# Mutations in a nanobody designed against Mycoplasma genitalium MG115

The target was protein MG115 from Mycoplasma genitalium.

Target sequence: MFANLIAEKLQKLQLSVATAESVTGGLLAHCLTSIDGASNYFNGGVIAYNNQVKINLLNVQSSTIANHGAVSSFCAREMAVGVKQKFQADVGIACSGIAGSKAVENKAIGLLFFCIIIGNKAYDFEFEMNQNNRKDNIELFTNKILESFHYLLTKLA

Starting nanobody (VHH) binder, numbered sequentially along the chain: QLQLVESGGGLVQAGGSMRLSCAASRNVDIPRAGWHRQAPGKQRELVAKIIGDVTFYADSVKGRFTISRDNTKNTVYLQMNSLKVEDTAVYYCAALEYGDSDPYWGQGTQVTVSS

Folding the sequences together gives this model.
């Protein structure tokens, strides 16, 4: 389980994390906090499930959403910057995507954008896979984010 | 045991620059190093840290301060530009050796920024 490996790395490196979730609905934060001692690294998170919350709470630019949509690498990056700053965390993780049965923004079901910011470095990811089930897509997205985060932590030290 | 020696502090005018150095007593793999500061009457606060090649900064110094290291000299640096009077503090080097729960600390170096 990636959550255990992530927790070990964060605690050894004394790094803190904040999350901003749209499509994953809180499942990313749940996974990260499922480990004893999570209060040592998890500062908090935002479930930014509509555009106004992204703008007001995370300082996503309204022009970003207007020009690129909420399901975009640009929006995910700005969400990660916003949540990292708001929670004064070493790491900010944010995601936006489409898990449901309908395409939105003229974009495919199964599309996920996420951004992981560690200190001064930002890593943008695009992932696409549709398991034809909303719940399965959300779990897949969450697991892909955790896998990528673990990978970046192993490269860090 | 690992010893850290800070140098480079002193008096500087506001708007000026200064570079602090922190030399380690032996060549070790230090996954995490940093600078903290303590102003008179205040708690010690993190200024900057470096893990691998990734840097982290307090909001108050972001864009003005740069942490770096030179592994060939076992030395960690803090380049401080656009200094403000509120940057006046004793600056402490910290290093966390892999496997340790507590960091090693230097004795500190005074930085005084005059208006």
């Amino acid at each position: 389980m990636f959550a255990n490996l992530i927790a070990e790395k964060l605690q050894k490196l004394q790094l803190s994390v904040a999350t901003a979730e749209s499509v994953t609905g809180g499942l990313l934060a749940h996974c990260l906090t499922s480990i004893d001692g999570a209060s040592n690294y998890f500062n908090g998170g935002v479930i930014a499930y509509n555009n106004q919350v992204k703008i007001n709470l995370l300082n996503v630019q309204s022009s970003t959403i207007a020009n690129h949509g909420a399901v975009s690498s640009f929006c995910a990056r700005e969400m990660a910057v916003g949540v990292k700053q708001k929670f004064q965390a070493d790491v900010g993780i944010a995601c936006s995507g489409i898990a449901g049965s309908k395409a939105v923004e003229n974009k495919a079901i199964g599309l996920l954008f996420f951004c992981i910011i560690i200190g001064n470095k930002a890593y943008d990811f695009e992932f696409e896979m549709n398991q034809n089930n909303r719940k399965d897509n959300i779990e897949l997205f969450t697991n892909k984010i955790l896998e990528s985060f673990h990978y970046l932590l192993t490269k860090l030290a | 045991q690992l010893q850290l020696v800070e140098s480079g502090g002193g008096l500087v005018q506001a708007g000026g620059s200064m570079r602090l150095s922190c030399a380690a007593s032996r060549n070790v793999d230090i996954p995490r190093a940093g600078w903290h500061r303590q102003a008179p009457g205040k708690q010690r606060e993190l200024v900057a840290k470096i893990i691998g090649d990734v840097t982290f900064y307090a909001d108050s110094v972001k864009g003005r301060f740069t942490i770096s290291r030179d592994n060939t000299k076992n030395t960690v640096y803090l380049q401080m530009n656009s200094l403000k009077v509120e940057d006046t503090a004793v600056y402490y080097c910290a290093a966390l050796e892999y496997g340790d729960s507590d960091p090693y600390w230097g004795q500190g170096t005074q930085v005084t920024v005059s208006s």

Every structure and binding outcome below was predicted from a model of the interface, not measured.

## Y98K

With Y98K, the binder was predicted to bind the target slightly more readily. In CDR3, Y98 had only grazed target K12, and the lysine found no stable partner. Binder R32 also lost its hydrogen bond to the target L13 backbone. The contacts did not explain the gain. Y98K was carried forward.

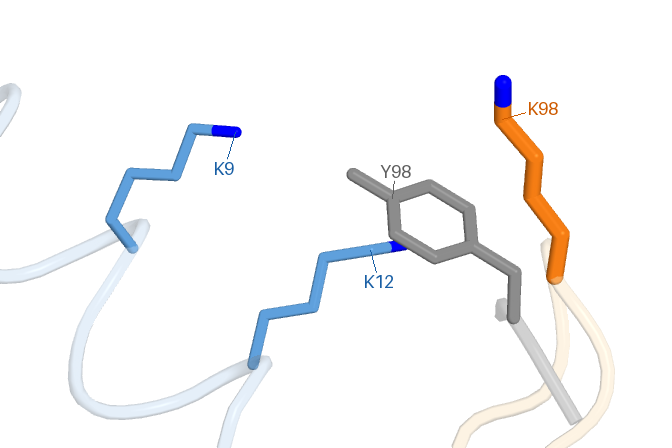
Y98K near target K9 and K12, with the old side chain in gray, the new one in orange and target residues in blue. Only one of the repeated predictions is pictured each time, with dashes for its possible hydrogen bonds; the text follows the consensus of the predictions, so the two can differ.

## S101Q

The modelled complex bearing S101Q was about as tight as that of the best design so far. This CDR3 position gave up a marginal contact with target Q14, while binder R32 regained its hydrogen bond to the target L13 backbone. S101 appeared peripheral and was retained.

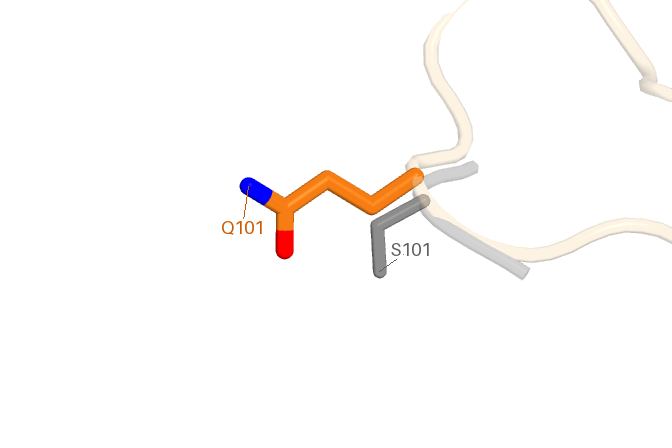
S101Q, with no target residue near enough to be drawn.

## V54I

When the binder underwent V54I, its complex was predicted to form slightly less readily. In CDR2, the isoleucine kept the valine's contacts with target I118, K121 and L156 and added G119. However, binder R32 lost its hydrogen bond and packing with target Q14, which may have outweighed that addition. The candidate was set aside.

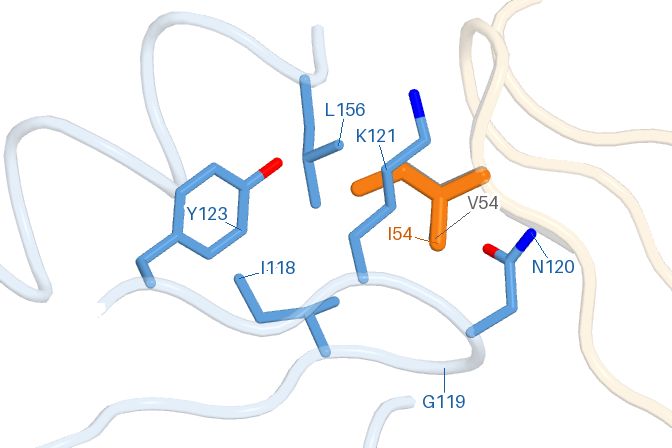
V54I among target I118, G119, N120, K121, Y123 and L156.

## K49Y and T55Q

After K49Y and T55Q, predicted affinity stayed about the same, although the binder adopted a different pose. In CDR2, K49 had formed a salt bridge with target D90 and a hydrogen bond to the target Q14 backbone; the tyrosine bonded to target R77 instead. Of the hydrogen bonds between binder T55 and target N120, glutamine kept only the one between backbones. The changed pose made this weak evidence that the original interface tolerated either mutation, and neither was kept.

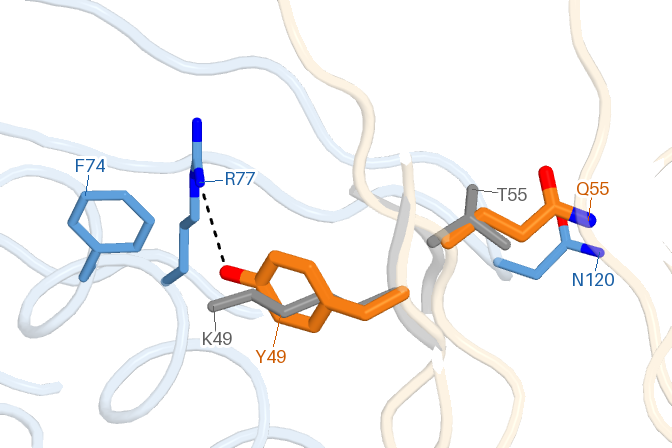
K49Y and T55Q with target F74, R77 and N120, the previous binder superimposed on the new pose.

## R32L and G99S

Carrying R32L and G99S, the binder was expected to bind more readily. In CDR1, R32 had rested against target Q14 and hydrogen-bonded to it, whereas the leucine packed against both L13 and Q14. Binder position 99 still only brushed target K12, but nearby in CDR3, L96 gained packing and K98 and D100 gained backbone hydrogen bonds, all with that lysine.

A shorter, nonpolar side chain at position 32 may have let CDR3 settle against the end of this target helix, although this candidate did not separate the mutations. Both were carried forward.

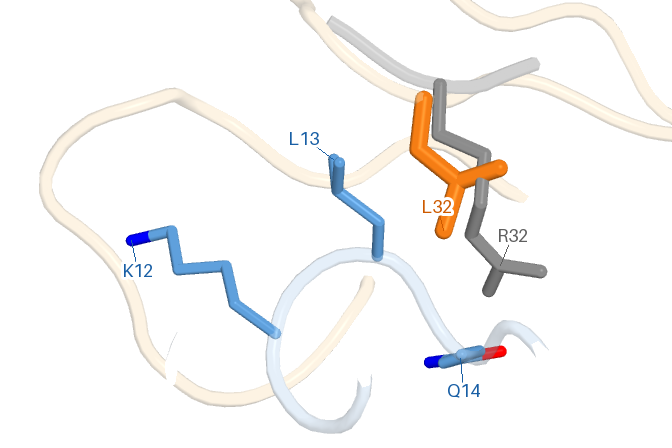
R32L beside target K12, L13 and Q14.

## D53W

The complex bearing D53W was predicted to be looser than that of the best design so far. In CDR2, D53 had formed a salt bridge with target K121. The tryptophan lay against target K121, K155 and L156 and hydrogen-bonded to Y123, but binder L32 and L96 lost their packing on the target K12 to Q14 stretch. The new contacts apparently did not repay the loss of that packing and the charge pair. D53 was retained.

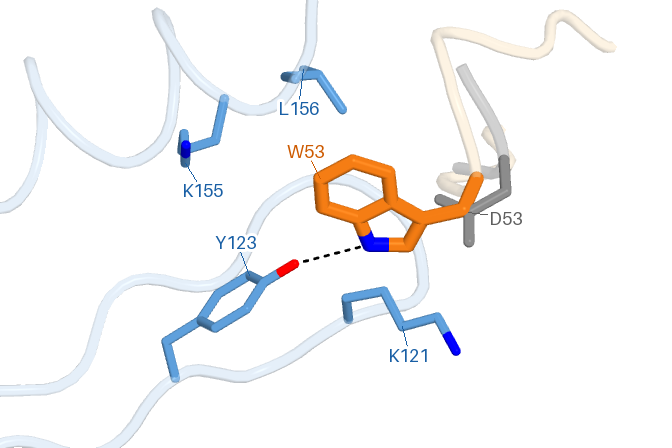
D53W with target K121, Y123, K155 and L156.

## I51V

Once the binder received I51V, its complex was expected to form about as readily. The shorter CDR2 side chain still reached target L13 and L156 but no longer L15. Binder V54 gained contact with target G119, while binder T55 lost its hydrogen bonds to target N120. The contacts left unclear why these losses cost so little. I51 stayed in place.

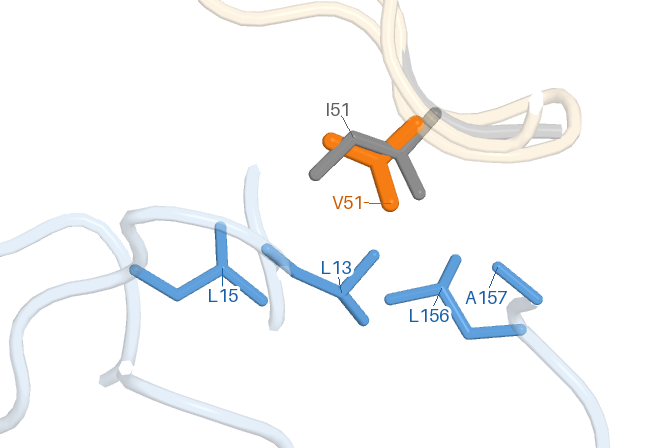
I51V with target L13, L15, L156 and A157.

## K49S and P103S

Following K49S and P103S, predicted affinity fell sharply, and the binder could not be placed reliably on the target. Binder K49 had engaged target D90 and the Q14 backbone, whereas P103 in CDR3 had only skimmed Q14. Serine is short and uncharged, so losing the lysine was a plausible cause, but a more flexible CDR3 without its proline could also have contributed. Both mutations were discarded.

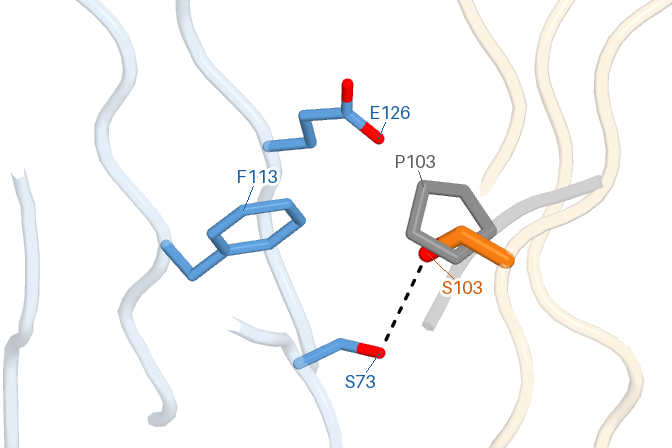
P103S with target S73, F113 and E126, the previous binder superimposed on the new pose.

## L32R

With the reversion L32R, the binder was predicted to bind less readily. Arginine hydrogen-bonded to target Q14 and the L13 backbone but lacked the leucine's packing against L13. Binder L96 and K98 lost their contacts with target K12, as did binder I51 with target L156. Because S99 remained, this candidate isolated a benefit of leucine, suggesting that nonpolar fit mattered more here than added hydrogen bonds. L32 was retained.

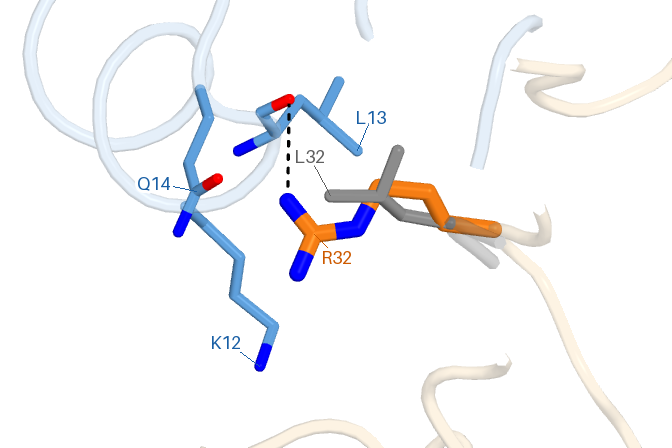
L32R beside target K12, L13 and Q14.

## P31V, V54I and D100E

The complex bearing P31V, V54I and D100E was computed to be tighter than that of the best design so far. In CDR1, P31 had lightly touched target L13 and A157, and the valine grazed only L13. Binder I54 met the same partners as V54, target I118, K121 and L156. In CDR3, the backbone hydrogen bond from D100 to target K12 gave way to a faint contact. These changes neither explained the gain nor identified its source. All three mutations were carried forward.

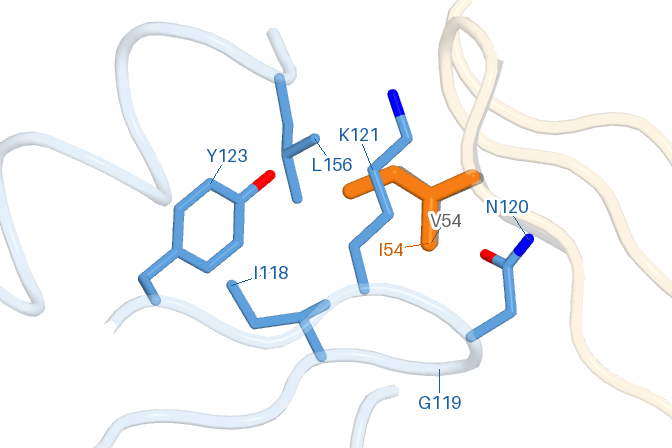
V54I surrounded by target I118, G119, N120, K121, Y123 and L156.

## K49H

When the binder underwent K49H, its complex was predicted to form far less readily. The salt bridge to target D90 and the hydrogen bond to the Q14 backbone disappeared, leaving glancing contacts with target L13, Q14 and L15. Binder L32 also lost target Q14, although binder K98 reached target A157. Histidine, shorter than lysine and mostly neutral, probably could not supply a positive charge at the required distance. K49 was retained.

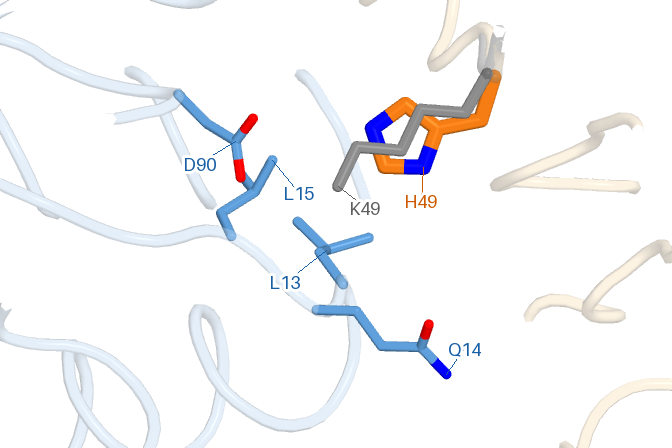
K49H with target L13, Q14, L15 and D90.

## K98S

After K98S, modelled affinity was essentially unchanged. The serine preserved the backbone hydrogen bond to target K12, although binder L32 lost its packing against target L13. A bond made through the main chain need not depend on the side chain, which may explain the tolerance. The best design so far kept K98.

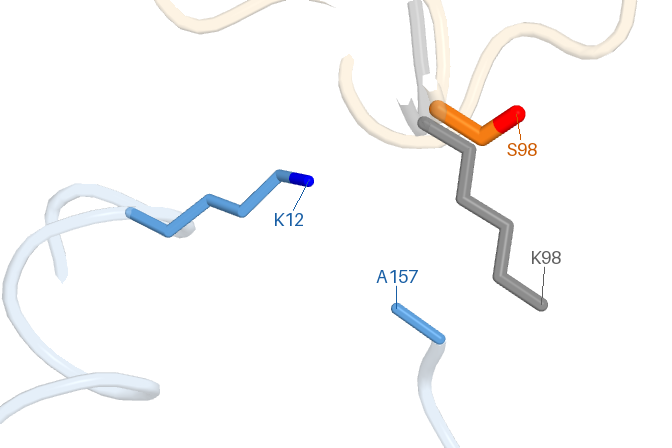
K98S near target K12 and A157.

## V31P

Given the reversion V31P, the binder was expected to bind less readily. Both residues made only slight contact with target L13, and the proline also brushed A157. Binder framework residue K62 came close to target K84, a potentially repulsive pairing. The result suggested that V31 had contributed to the earlier triple mutation's gain, perhaps by freeing CDR1 from proline's backbone constraint. V31 was retained.

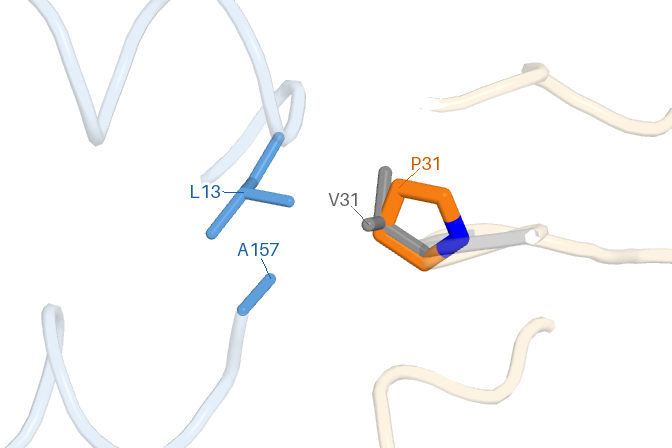
V31P near target L13 and A157.

## I54K

The complex bearing I54K was predicted to be far looser than that of the best design so far, and no dependable pose emerged. The isoleucine had sat against target I118, K121 and L156. A lysine there would probably have placed a charge against nonpolar side chains and beside another positive charge. The candidate was rejected.

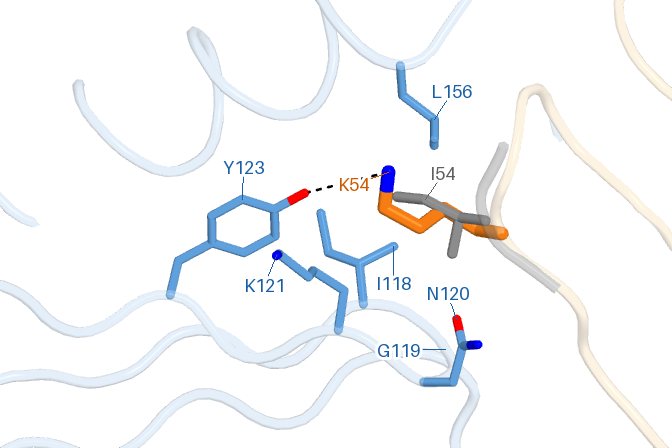
I54K with target I118, G119, N120, K121, Y123 and L156.

## G52R

Once the binder received G52R, its complex was expected to form slightly more readily. The CDR2 glycine had made no lasting contact, whereas the arginine lay along target L156 and hydrogen-bonded to its backbone. Its long side chain seemed suited to reaching the end of the target's C-terminal helix, where backbone carbonyls tend to be available. G52R was carried forward.

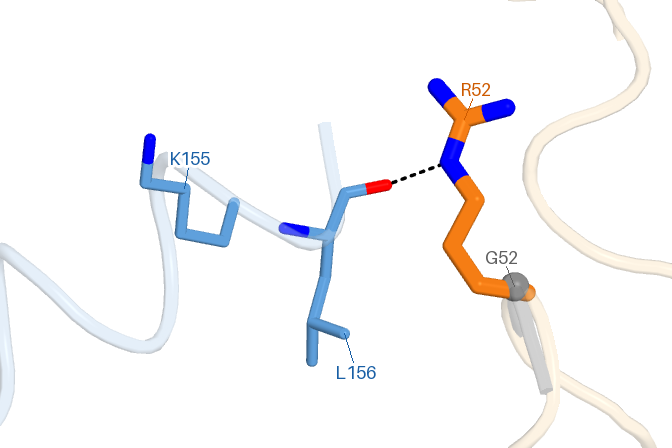
G52R beside target K155 and L156.

## I54V

Following I54V, predicted affinity held about steady. Valine kept the contacts with target I118, K121 and L156 but lost G119. Elsewhere, binder V31 and R52 gained contacts with target A157, binder L32 lost target L13, and binder K62 approached the like-charged target K84. Together with the earlier single V54I mutation, this suggested little difference between the two branched, nonpolar residues. I54 remained.

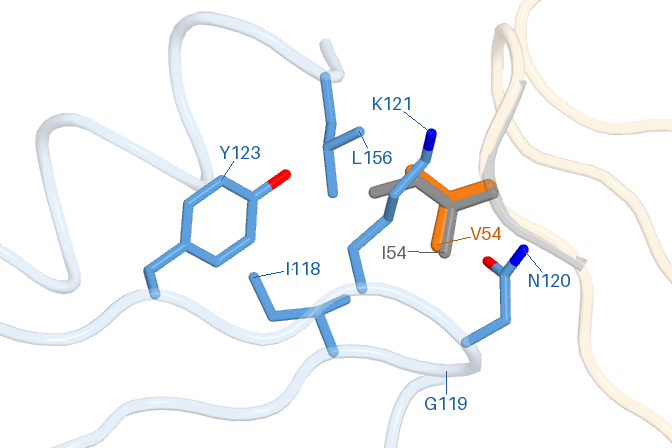
I54V among target I118, G119, N120, K121, Y123 and L156.

## I51Y

With I51Y, the binder was predicted to bind far less readily. The tyrosine still contacted target L13 and L15 and added a hydrogen bond to the L13 backbone, but lost L156. Binder L32 lost its packing against target L13 and Q14, and binder K49 its bond to the Q14 backbone. The bulky ring probably displaced these neighbours, and new contacts from binder V31 and R52 to the target's C-terminal end did not compensate. I51 was retained.

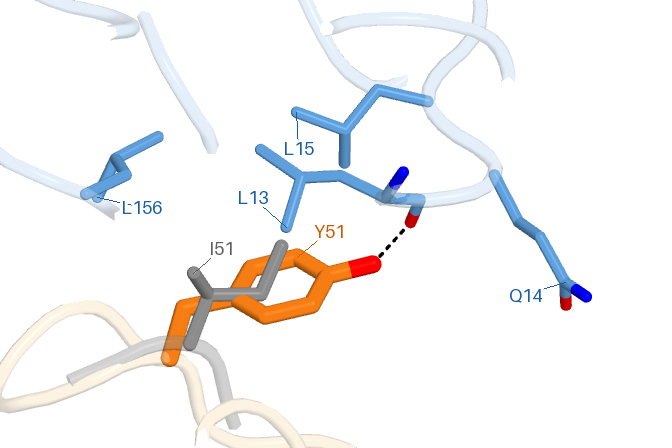
I51Y with target L13, Q14, L15 and L156.

## I54Q

The modelled complex bearing I54Q was far looser than that of the best design so far. Glutamine kept contact with target K121 but lost I118, G119 and L156. Binder F56 also lost its packing against target I118, T55 a backbone hydrogen bond to target N120, and D59 its hydrogen bond to target Q88. Since neutral glutamine fared poorly, as lysine had, the position appeared to need a nonpolar side chain. The mutation was discarded.

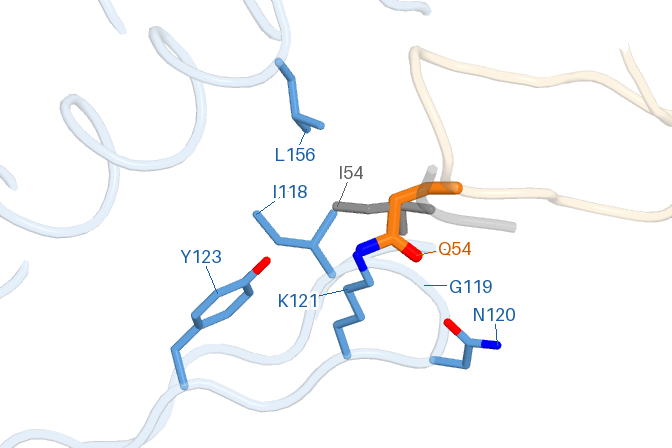
I54Q with target I118, G119, N120, K121, Y123 and L156.

## The final design and what the predictions favored

The best design overall was the G52R candidate, which carried P31V, R32L, G52R, V54I, Y98K, G99S and D100E. It was predicted to bind far better than the starting design, and its interface was modelled with confidence.

Final sequence: QLQLVESGGGLVQAGGSMRLSCAASRNVDIVLAGWHRQAPGKQRELVAKIIRDITFYADSVKGRFTISRDNTKNTVYLQMNSLKVEDTAVYYCAALEKSESDPYWGQGTQVTVSS

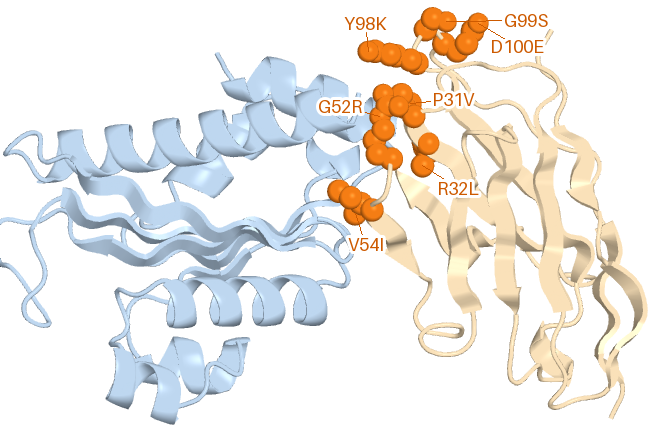
The final complex, with the target in pale blue, the binder in pale orange and side chains that differ from the start as orange spheres.

The predictions favored a binder whose CDR2 covered the nonpolar surface formed by target L13, L15, I118 and L156. Binder positions 51 and 54 suited compact, branched residues, either isoleucine or valine. Around them, binder K49 paired with target D90 and binder D53 with target K121. Binder F56 added packing and D59 a hydrogen bond, though neither was varied, while the bonds from T55 to target N120 could be lost with little predicted cost.

At the edges, the predictions favored leucine over arginine at binder position 32, valine over proline at 31 and, slightly, arginine over glycine at 52. CDR3 met target K12 through L96 and the backbone of residue 98, and it tolerated the mutations K98S and S101Q.

The changes to avoid, according to the predictions, were a polar or charged residue at binder position 54, a bulky aromatic at 51 or 53, and a shorter, largely uncharged replacement for K49. Additional hydrogen bonds did not improve predicted binding when they came at the expense of the surrounding nonpolar packing.